The target was a resolvase/invertase-type recombinase catalytic domain-containing protein from Alphaproteobacteria.

Target sequence: MLIGYARVSRGDDQSNTAQARALADAGCKRILKEEASGGRWERPELHRMLDHLRESDTVVVWKLDRLSRSLKDVLTIMERIEATSAGFRSLTEAIDTTTSRPVPEPSGADRAGEAP

Starting minibinder: MKRRIRRMVEEFLRAVPPSQEEARRVLREGLRVLSDPNASARAERRVYRRFRRLVMQGKLEQRPGKILLSTLALMKRYLKARAAAQ

The two are predicted to dock like this:
């Protein structure tokens, strides 16, 4: 399932709307929203999402800075997502860990070790 | 996927300022390993760790840093797929 993660702030309706539209246009069936408040970086919705990720899921963000402004922190989050074998996609930076090829359903048989 | 990873490393190498000698050395050595069809899985995992360290050192500018993040994401999936094929 494509799960959008949105970070929204009060008073920036235009940016909040663009984010929601981009995630919906990307095909996100669920969009989790995190409200930025007071410079706190607790992000309970992000952590809840990460705790429930399944390998069939793909996390989609509008921009990397919706996750964090820190490259280190973004990397840590991306690694957490990959540890569940879930996909990750950023719409603005054109990052997509799923584009190498869809993993075929293994019904056994002709798995000759061929990777996409 | 491996050829796509190689292209991204080459693009990143062009984006790193010449004054960052250690980063450039890490990238060139990583590219050499990624270009070797006989490279061991252990060697390729070491490349991932060295590239990851570049991000963790906190010295990259945002744009080259985002390129390396994309590269690391693809490398992680490549390495997992390689391990699963064993």
């Amino acid at each position: 399932m494509l799960i959008g993660y949105a970070r929204v702030s009060r008073g920036d309706d235009q940016s909040n709307t663009a984010q929601a539209r981009a995630l919906a246009d990307a095909g996100c069936k669920r969009i989790l929203k995190e409200e930025a408040s007071g410079g706190r970086w607790e992000r309970p919705e992000l952590h809840r999402m990460l705790d429930h990720l399944r390998e069939s899921d793909t996390v989609v963000v509008w921009k990397l800075d919706r996750l964090s402004r820190s490259l280190k922190d973004v990397l840590t989050i991306m690694e957490r997502i990959e540890a569940t074998s879930a996909g990750f996609r950023s719409l603005t930076e054109a990052i997509d860990t799923t584009t190498s090829r869809p993993v075929p359903e293994p019904s056994g048989a002709d798995r000759a070790g061929e990777a996409p | 996927m491996k050829r796509r990873i190689r292209r991204m490393v080459e693009e990143f190498l062009r984006a790193v300022p010449p004054s960052q000698e250690e980063a450039r050395r890490v990238l060139r050595e990583g590219l050499r390993v990624l270009s070797d069809p006989n490279a061991s899985a252990r060697a390729e995992r070491r490349v991932y760790r060295r590239f990851r360290r570049l991000v963790m050192q906190g010295k990259l500018e945002q744009r080259p840093g985002k390129i390396l993040l994309s590269t690391l994401a693809l490398m992680k999936r490549y390495l997992k797929a390689r391990a699963a094929a064993q």

All structures and effects on binding described here came from computer prediction, not from laboratory measurement.

## Mutant 1: R52H and L72F

With R52H in binder helix 3 and L72F in helix 4, predicted affinity decreased. Histidine replaced arginine's salt bridge to target E79 with a hydrogen bond, while phenylalanine lay against target L75, as leucine had. The binder also shifted, losing the contact between its S70 and target I95. The missing charge pair was a plausible cost, though either mutation could have been responsible. The starting sequence remained the working design.

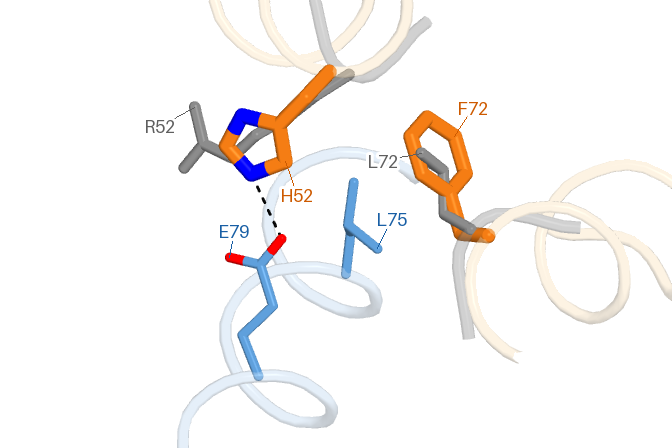
R52H and L72F beside target L75 and E79, with old side chains in gray, new ones in orange and target residues in blue. Dashes in these pictures mark polar contacts in a single prediction; a bond that most other predictions lack is treated as absent in the text.

## Mutant 2: A73S and K80R

Two helix 4 mutations, A73S and K80R, left predicted affinity about the same. Serine, like alanine, only grazed target M78 and T97. At binder position 80, a salt bridge to target E82 gave way to a hydrogen bond with target S85, perhaps an even trade. Neither mutation was kept.

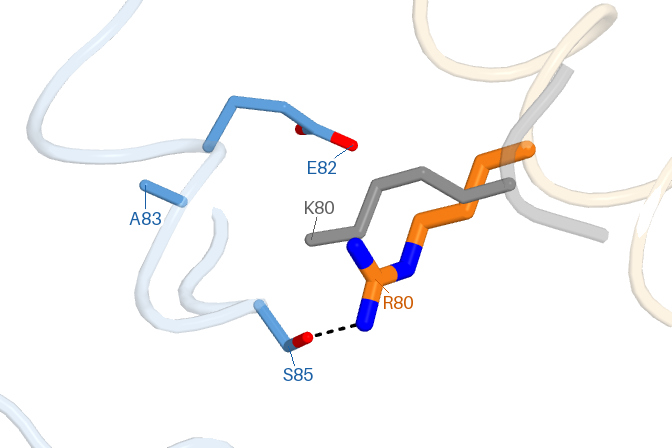
K80R near target E82, A83 and S85.

## Mutant 3: S70A and L74H

The mutant carrying S70A and L74H, both in helix 4, outperformed the working design in silico and replaced it. Alanine kept serine's contact with target I95, and shedding the hydroxyl may have suited that nonpolar neighbour. Leucine had only brushed target D96, whereas histidine also lightly touched target I95, T97 and S100. Their contributions could not be separated.

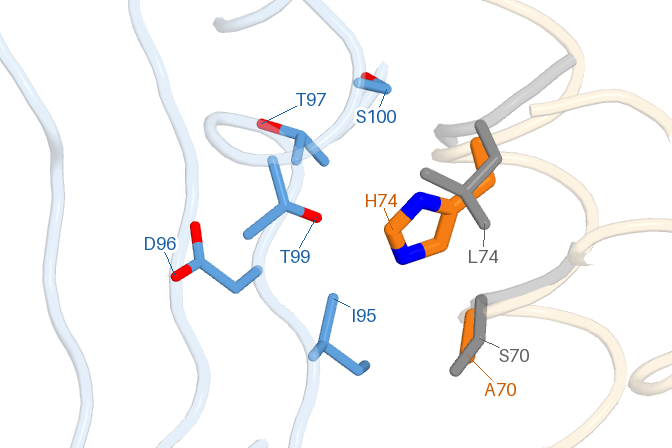
L74H and S70A with target I95, D96, T97 and S100.

## Mutant 4: E61Q and L69K

Combining E61Q, in the loop before helix 4, with L69K in that helix was expected to hurt binding severely. Binder E61 had only skimmed target L71, but binder L69 had nestled among target L71, V74, L75 and M78. The mutant could not be placed reliably on the target, probably because a charged lysine was costly to bury in that hydrophobic patch. It was discarded.

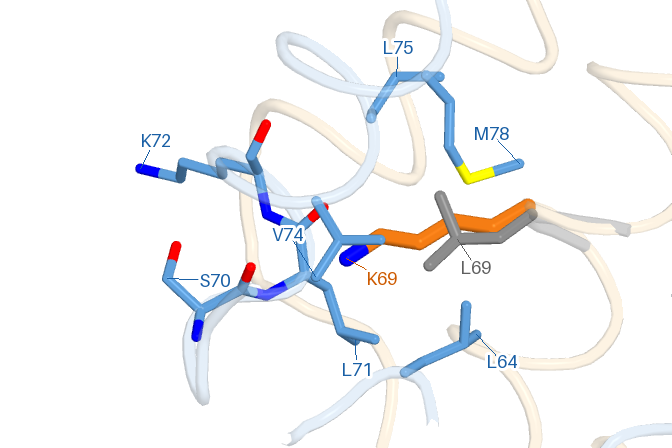
L69K laid onto the earlier design's pose, near target L71, V74, L75 and M78.

## Mutant 5: L27A

Predicted affinity increased with L27A alone, in binder helix 2. Neither leucine nor alanine made lasting contact with the target, so the contacts did not explain the gain. An effect on how the binder's own helices fitted together was one possibility. L27A joined the working design.

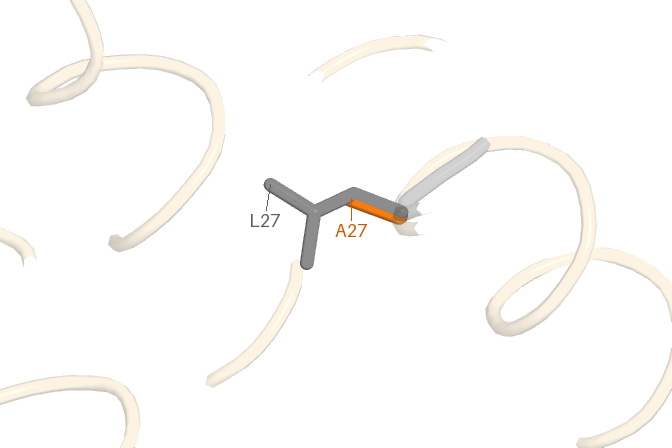
L27A, with the old binder laid onto the new pose and no target residue close enough to draw.

## Mutant 6: E10R and R77L

E10R in helix 1 and R77L in helix 4 together made little difference in silico. Binder position 10 stayed out of the interface with either charge. Leucine preserved arginine's contact with target T97 and added one with target S100, suggesting that this spot did not need a charge. The working design was unchanged.

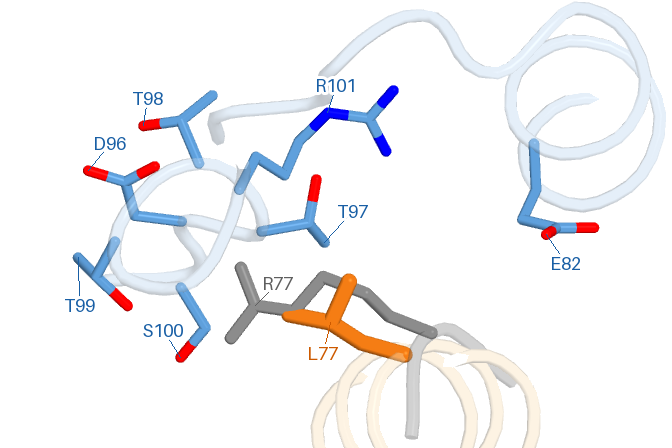
R77L with target E82, T97 and S100.

## Mutant 7: R52F and E61R

Predicted affinity decreased sharply when R52F in helix 3 was paired with the loop mutation E61R. Phenylalanine rested against target L75 and E79 but could not reproduce arginine's salt bridge to that glutamate. Binder position 61 still only grazed target L71, despite its reversed charge. The binder moved, and its K80 no longer leaned on target E82. This again hinted that R52's charge mattered, and the pair was dropped.

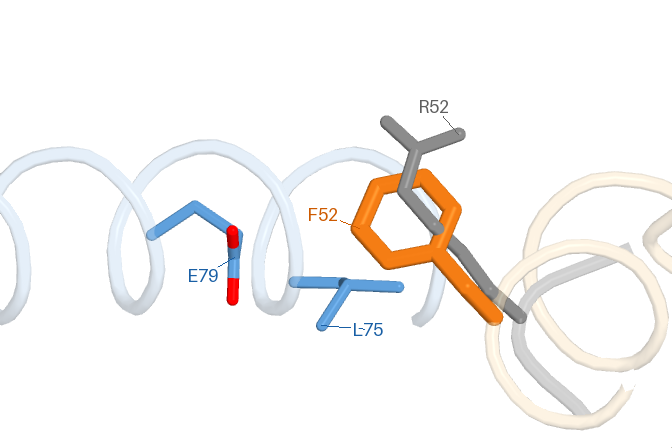
R52F beside target L75 and E79.

## Mutant 8: G65A and H74P

With G65A and H74P in helix 4, the binder underperformed in silico by a wide margin. Alanine kept glycine's faint touch on target L71, but proline gave up histidine's light contacts with target I95, D96 and T97. Binder V55 and Q62 also lost their hold on target L71. Proline, lacking a backbone amide hydrogen, may have distorted the helix. Neither mutation was retained.

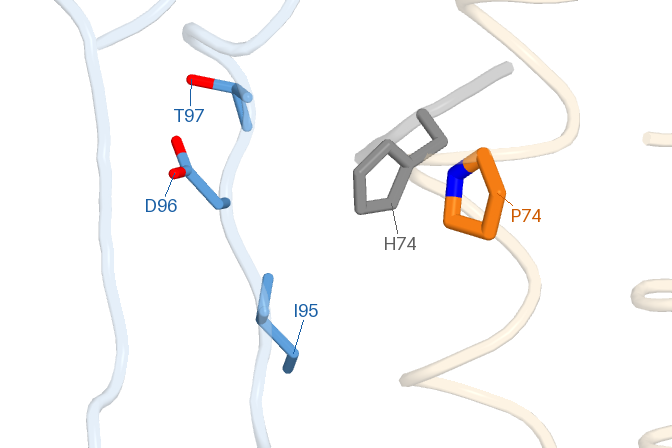
H74P near target I95, D96 and T97.

## Mutant 9: Q57L and A70Y

Q57L in helix 3 and A70Y in helix 4 were jointly expected to hurt binding greatly, and were rejected. The first removed a glancing contact with target K72. Tyrosine still met target I95 and added a hydrogen bond to the backbone of target A94, but binder L69 lost contact with target M78. The large ring may have propped the helix away from the hydrophobic patch.

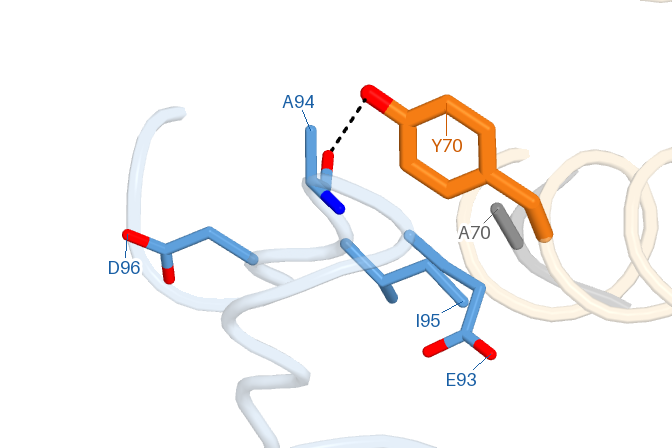
A70Y with target E93, A94, I95 and D96.

## Mutant 10: R3E and A73I

R3E in helix 1 and A73I in helix 4 brought a large decrease in predicted affinity. The charge reversal erased a salt bridge to target E105. Isoleucine pressed against target M78 and T97, which alanine had scarcely reached. The lost charge pair, crowding by isoleucine or both could have explained the result, and the mutant was set aside.

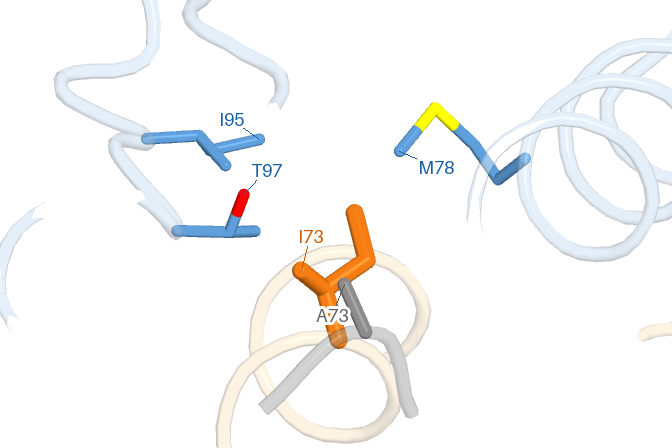
A73I beside target M78, I95 and T97.

## Mutant 11: K66P

On its own, K66P in helix 4 underperformed in silico and was not adopted. Lysine had lain along target L64 and formed a salt bridge with target E93. Proline hardly reached either, and binder Q62 lost its contact with target L71. The cost belonged to this mutation, though it could have reflected backbone strain as well as the missing side chain.

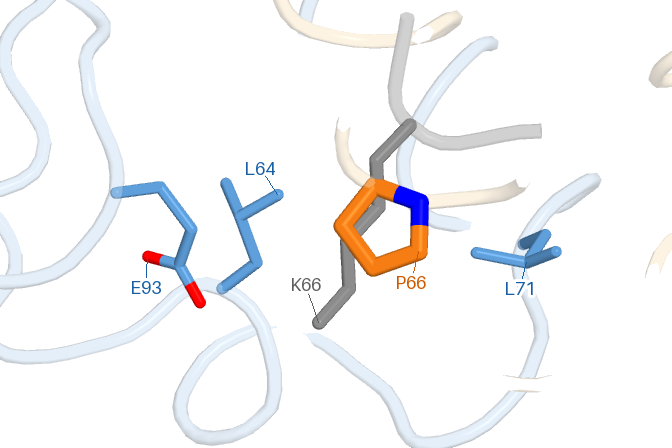
K66P near target L64, L71 and E93.

## Mutant 12: L69R and K80Y

When helix 4 received L69R and K80Y, predicted affinity decreased steeply, and no dependable bound arrangement emerged. Binder L69 had occupied the hydrophobic patch around target L75, while binder K80 had made a salt bridge to target E82 and hydrogen bonds to its backbone and to target S85. Placing a charge in the patch again seemed a likely cause, possibly compounded by losing the lysine. The working design stood.

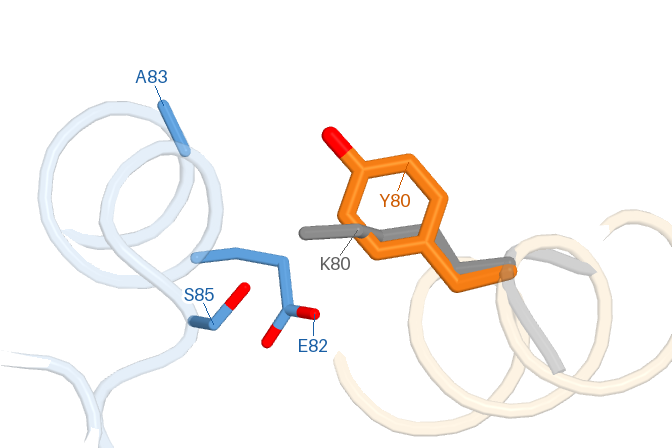
K80Y laid onto the earlier design's pose, beside target E82, A83 and S85.

## Mutant 13: T71V and R77L

Together, T71V and R77L in helix 4 were expected to help binding, and both were carried forward. Binder position 71 had no persistent target contact before or after, and leucine took over arginine's contact with target T97. Elsewhere, binder R52 sat less snugly against target E79, and binder K80 lost its hydrogen bond to the backbone of target E82, so the contacts offered no clear explanation. Since R77L had made little difference alongside E10R, either valine contributed here or E10R had masked a benefit.

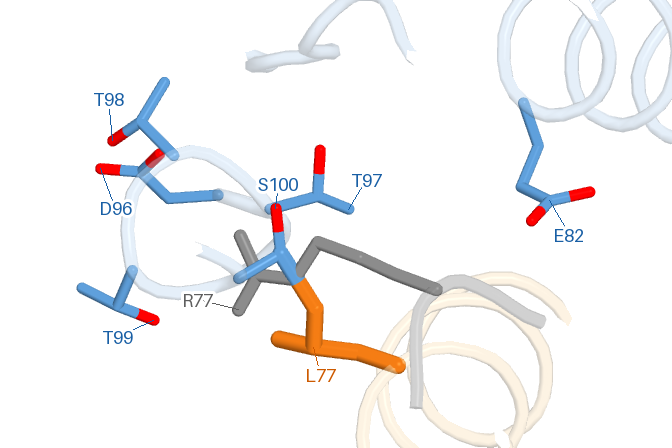
R77L with target E82, D96, T97 and S100.

## Mutant 14: R4V and L69G

The mutant with R4V in helix 1 and L69G in helix 4 underperformed badly in silico and was discarded. Its position on the target was uncertain. Binder R4 had only brushed target A94, whereas binder L69 had filled the space against target V74, L75 and M78. Glycine added no charge, so removing the hydrophobic side chain, and perhaps loosening the helix, may have been enough.

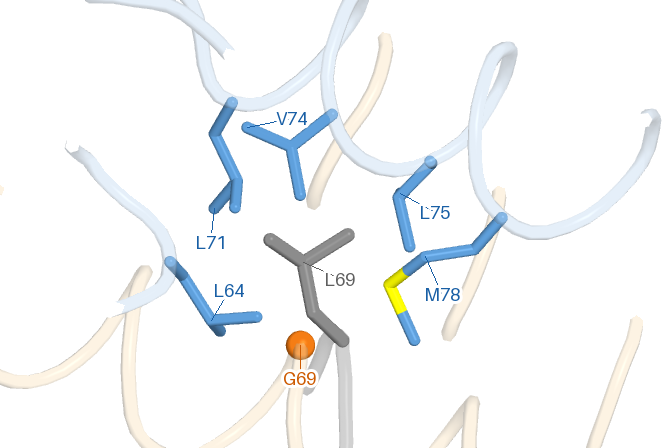
L69G among target L71, V74, L75 and M78.

## Mutant 15: A70V

The single mutation A70V in helix 4 decreased predicted affinity. Valine contacted target I95 just as alanine had, and binder R52 even regained its close fit against target E79. Taken with the tyrosine mutant, this suggested limited room at binder position 70, although valine's weaker preference for helices could also have mattered. Alanine stayed.

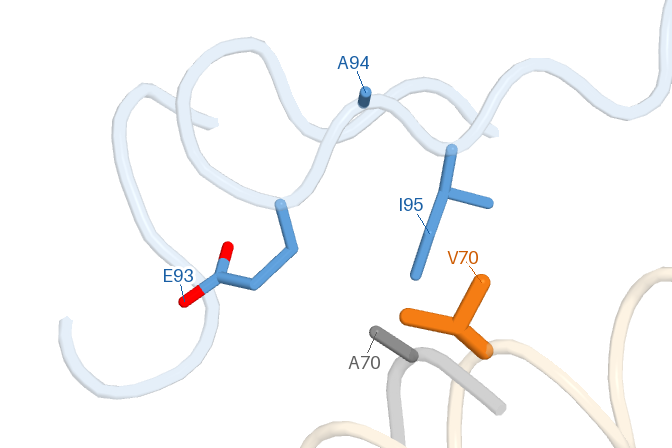
A70V beside target E93, A94 and I95.

## Mutant 16: R52Q and L60F

R52Q in helix 3, combined with L60F in the following loop, was expected to hurt binding. Glutamine turned the salt bridge with target E79 into a hydrogen bond, while phenylalanine, like leucine, only skimmed target L71. The backbone of binder M56 gained a hydrogen bond to target K72, but the mutant was not kept. Histidine, phenylalanine and glutamine had now all pointed to the value of R52's charge, though each came with another mutation.

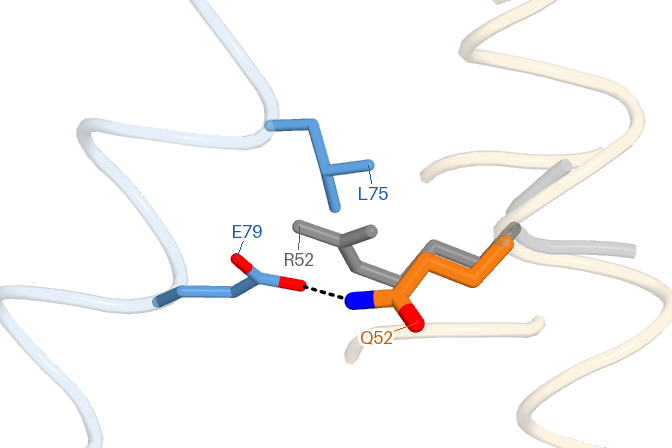
R52Q near target L75 and E79.

## Mutant 17: K66Q and L77Y

With K66Q and L77Y in helix 4, predicted affinity decreased greatly. Glutamine stayed against target L64 but lost lysine's salt bridges to target D65 and E93. Tyrosine only grazed target T97 and S100, where leucine had sat firmly against T97. Lost charge pairing and a poorly fitting ring were both plausible causes, and neither mutation was retained.

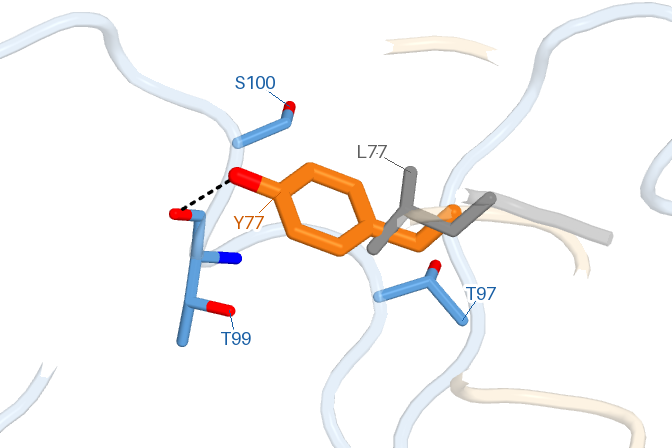
L77Y with target T97, T99 and S100.

## Mutant 18: M8L and L60A

The pairing of M8L in helix 1 with the loop mutation L60A underperformed in silico and was dropped. The two positions kept their faint contacts with target A94 and L71, respectively. Binder R4 gained a hydrogen bond to target T99, and binder L69 gained contact with target L71. However, binder Q62 lost its contact with that leucine and its hydrogen bond to the backbone of target R69, perhaps because the smaller alanine let the loop rearrange.

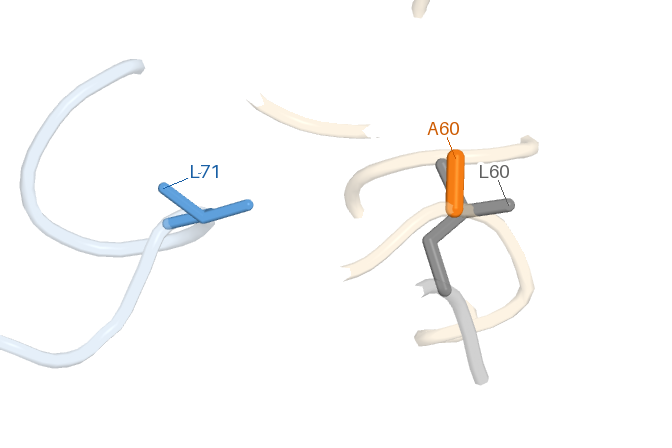
L60A beside target L71.

## The resulting design

Mutant 13 was the best design overall, carrying L27A, S70A, T71V, L74H and R77L. It far outperformed the starting minibinder in silico, and its interface was predicted with confidence.

Final sequence: MKRRIRRMVEEFLRAVPPSQEEARRVAREGLRVLSDPNASARAERRVYRRFRRLVMQGKLEQRPGKILLAVLAHMKLYLKARAAAQ

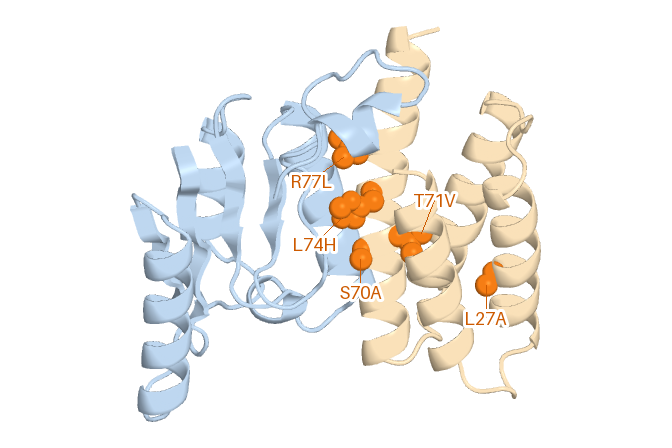
The whole final complex, with the target in pale blue, the binder in pale orange and side chains that differ from the start as orange spheres.

## What the predictions favored

The predictions favored a hydrophobic centre flanked by positive charges, carried on binder helices 3 and 4. At the centre, binder L69 met target V74, L75 and M78, while binder V55, M56 and L72 added nonpolar contact around target L75. Around them, binder R52 paired with target E79, binder K66 with target D65 and E93, and binder K80 with target E82, although arginine appeared tolerable at position 80. Binder Q62 supplied a hydrogen bond to the backbone of target R69.

Along target I95 to T97, the favored binder had a small alanine at 70, a histidine at 74 that hydrogen-bonded to the backbone of target D96, and a leucine at 77. Alanine or serine seemed acceptable at binder position 73.

The clearest things to avoid, because they were tested alone, were proline at binder position 66 and valine at 70. Paired mutations also argued against a charge or glycine at 69, proline at 74, bulky side chains at 70 or 73, tyrosine at 77, and giving up the positive charge at 52 or 66.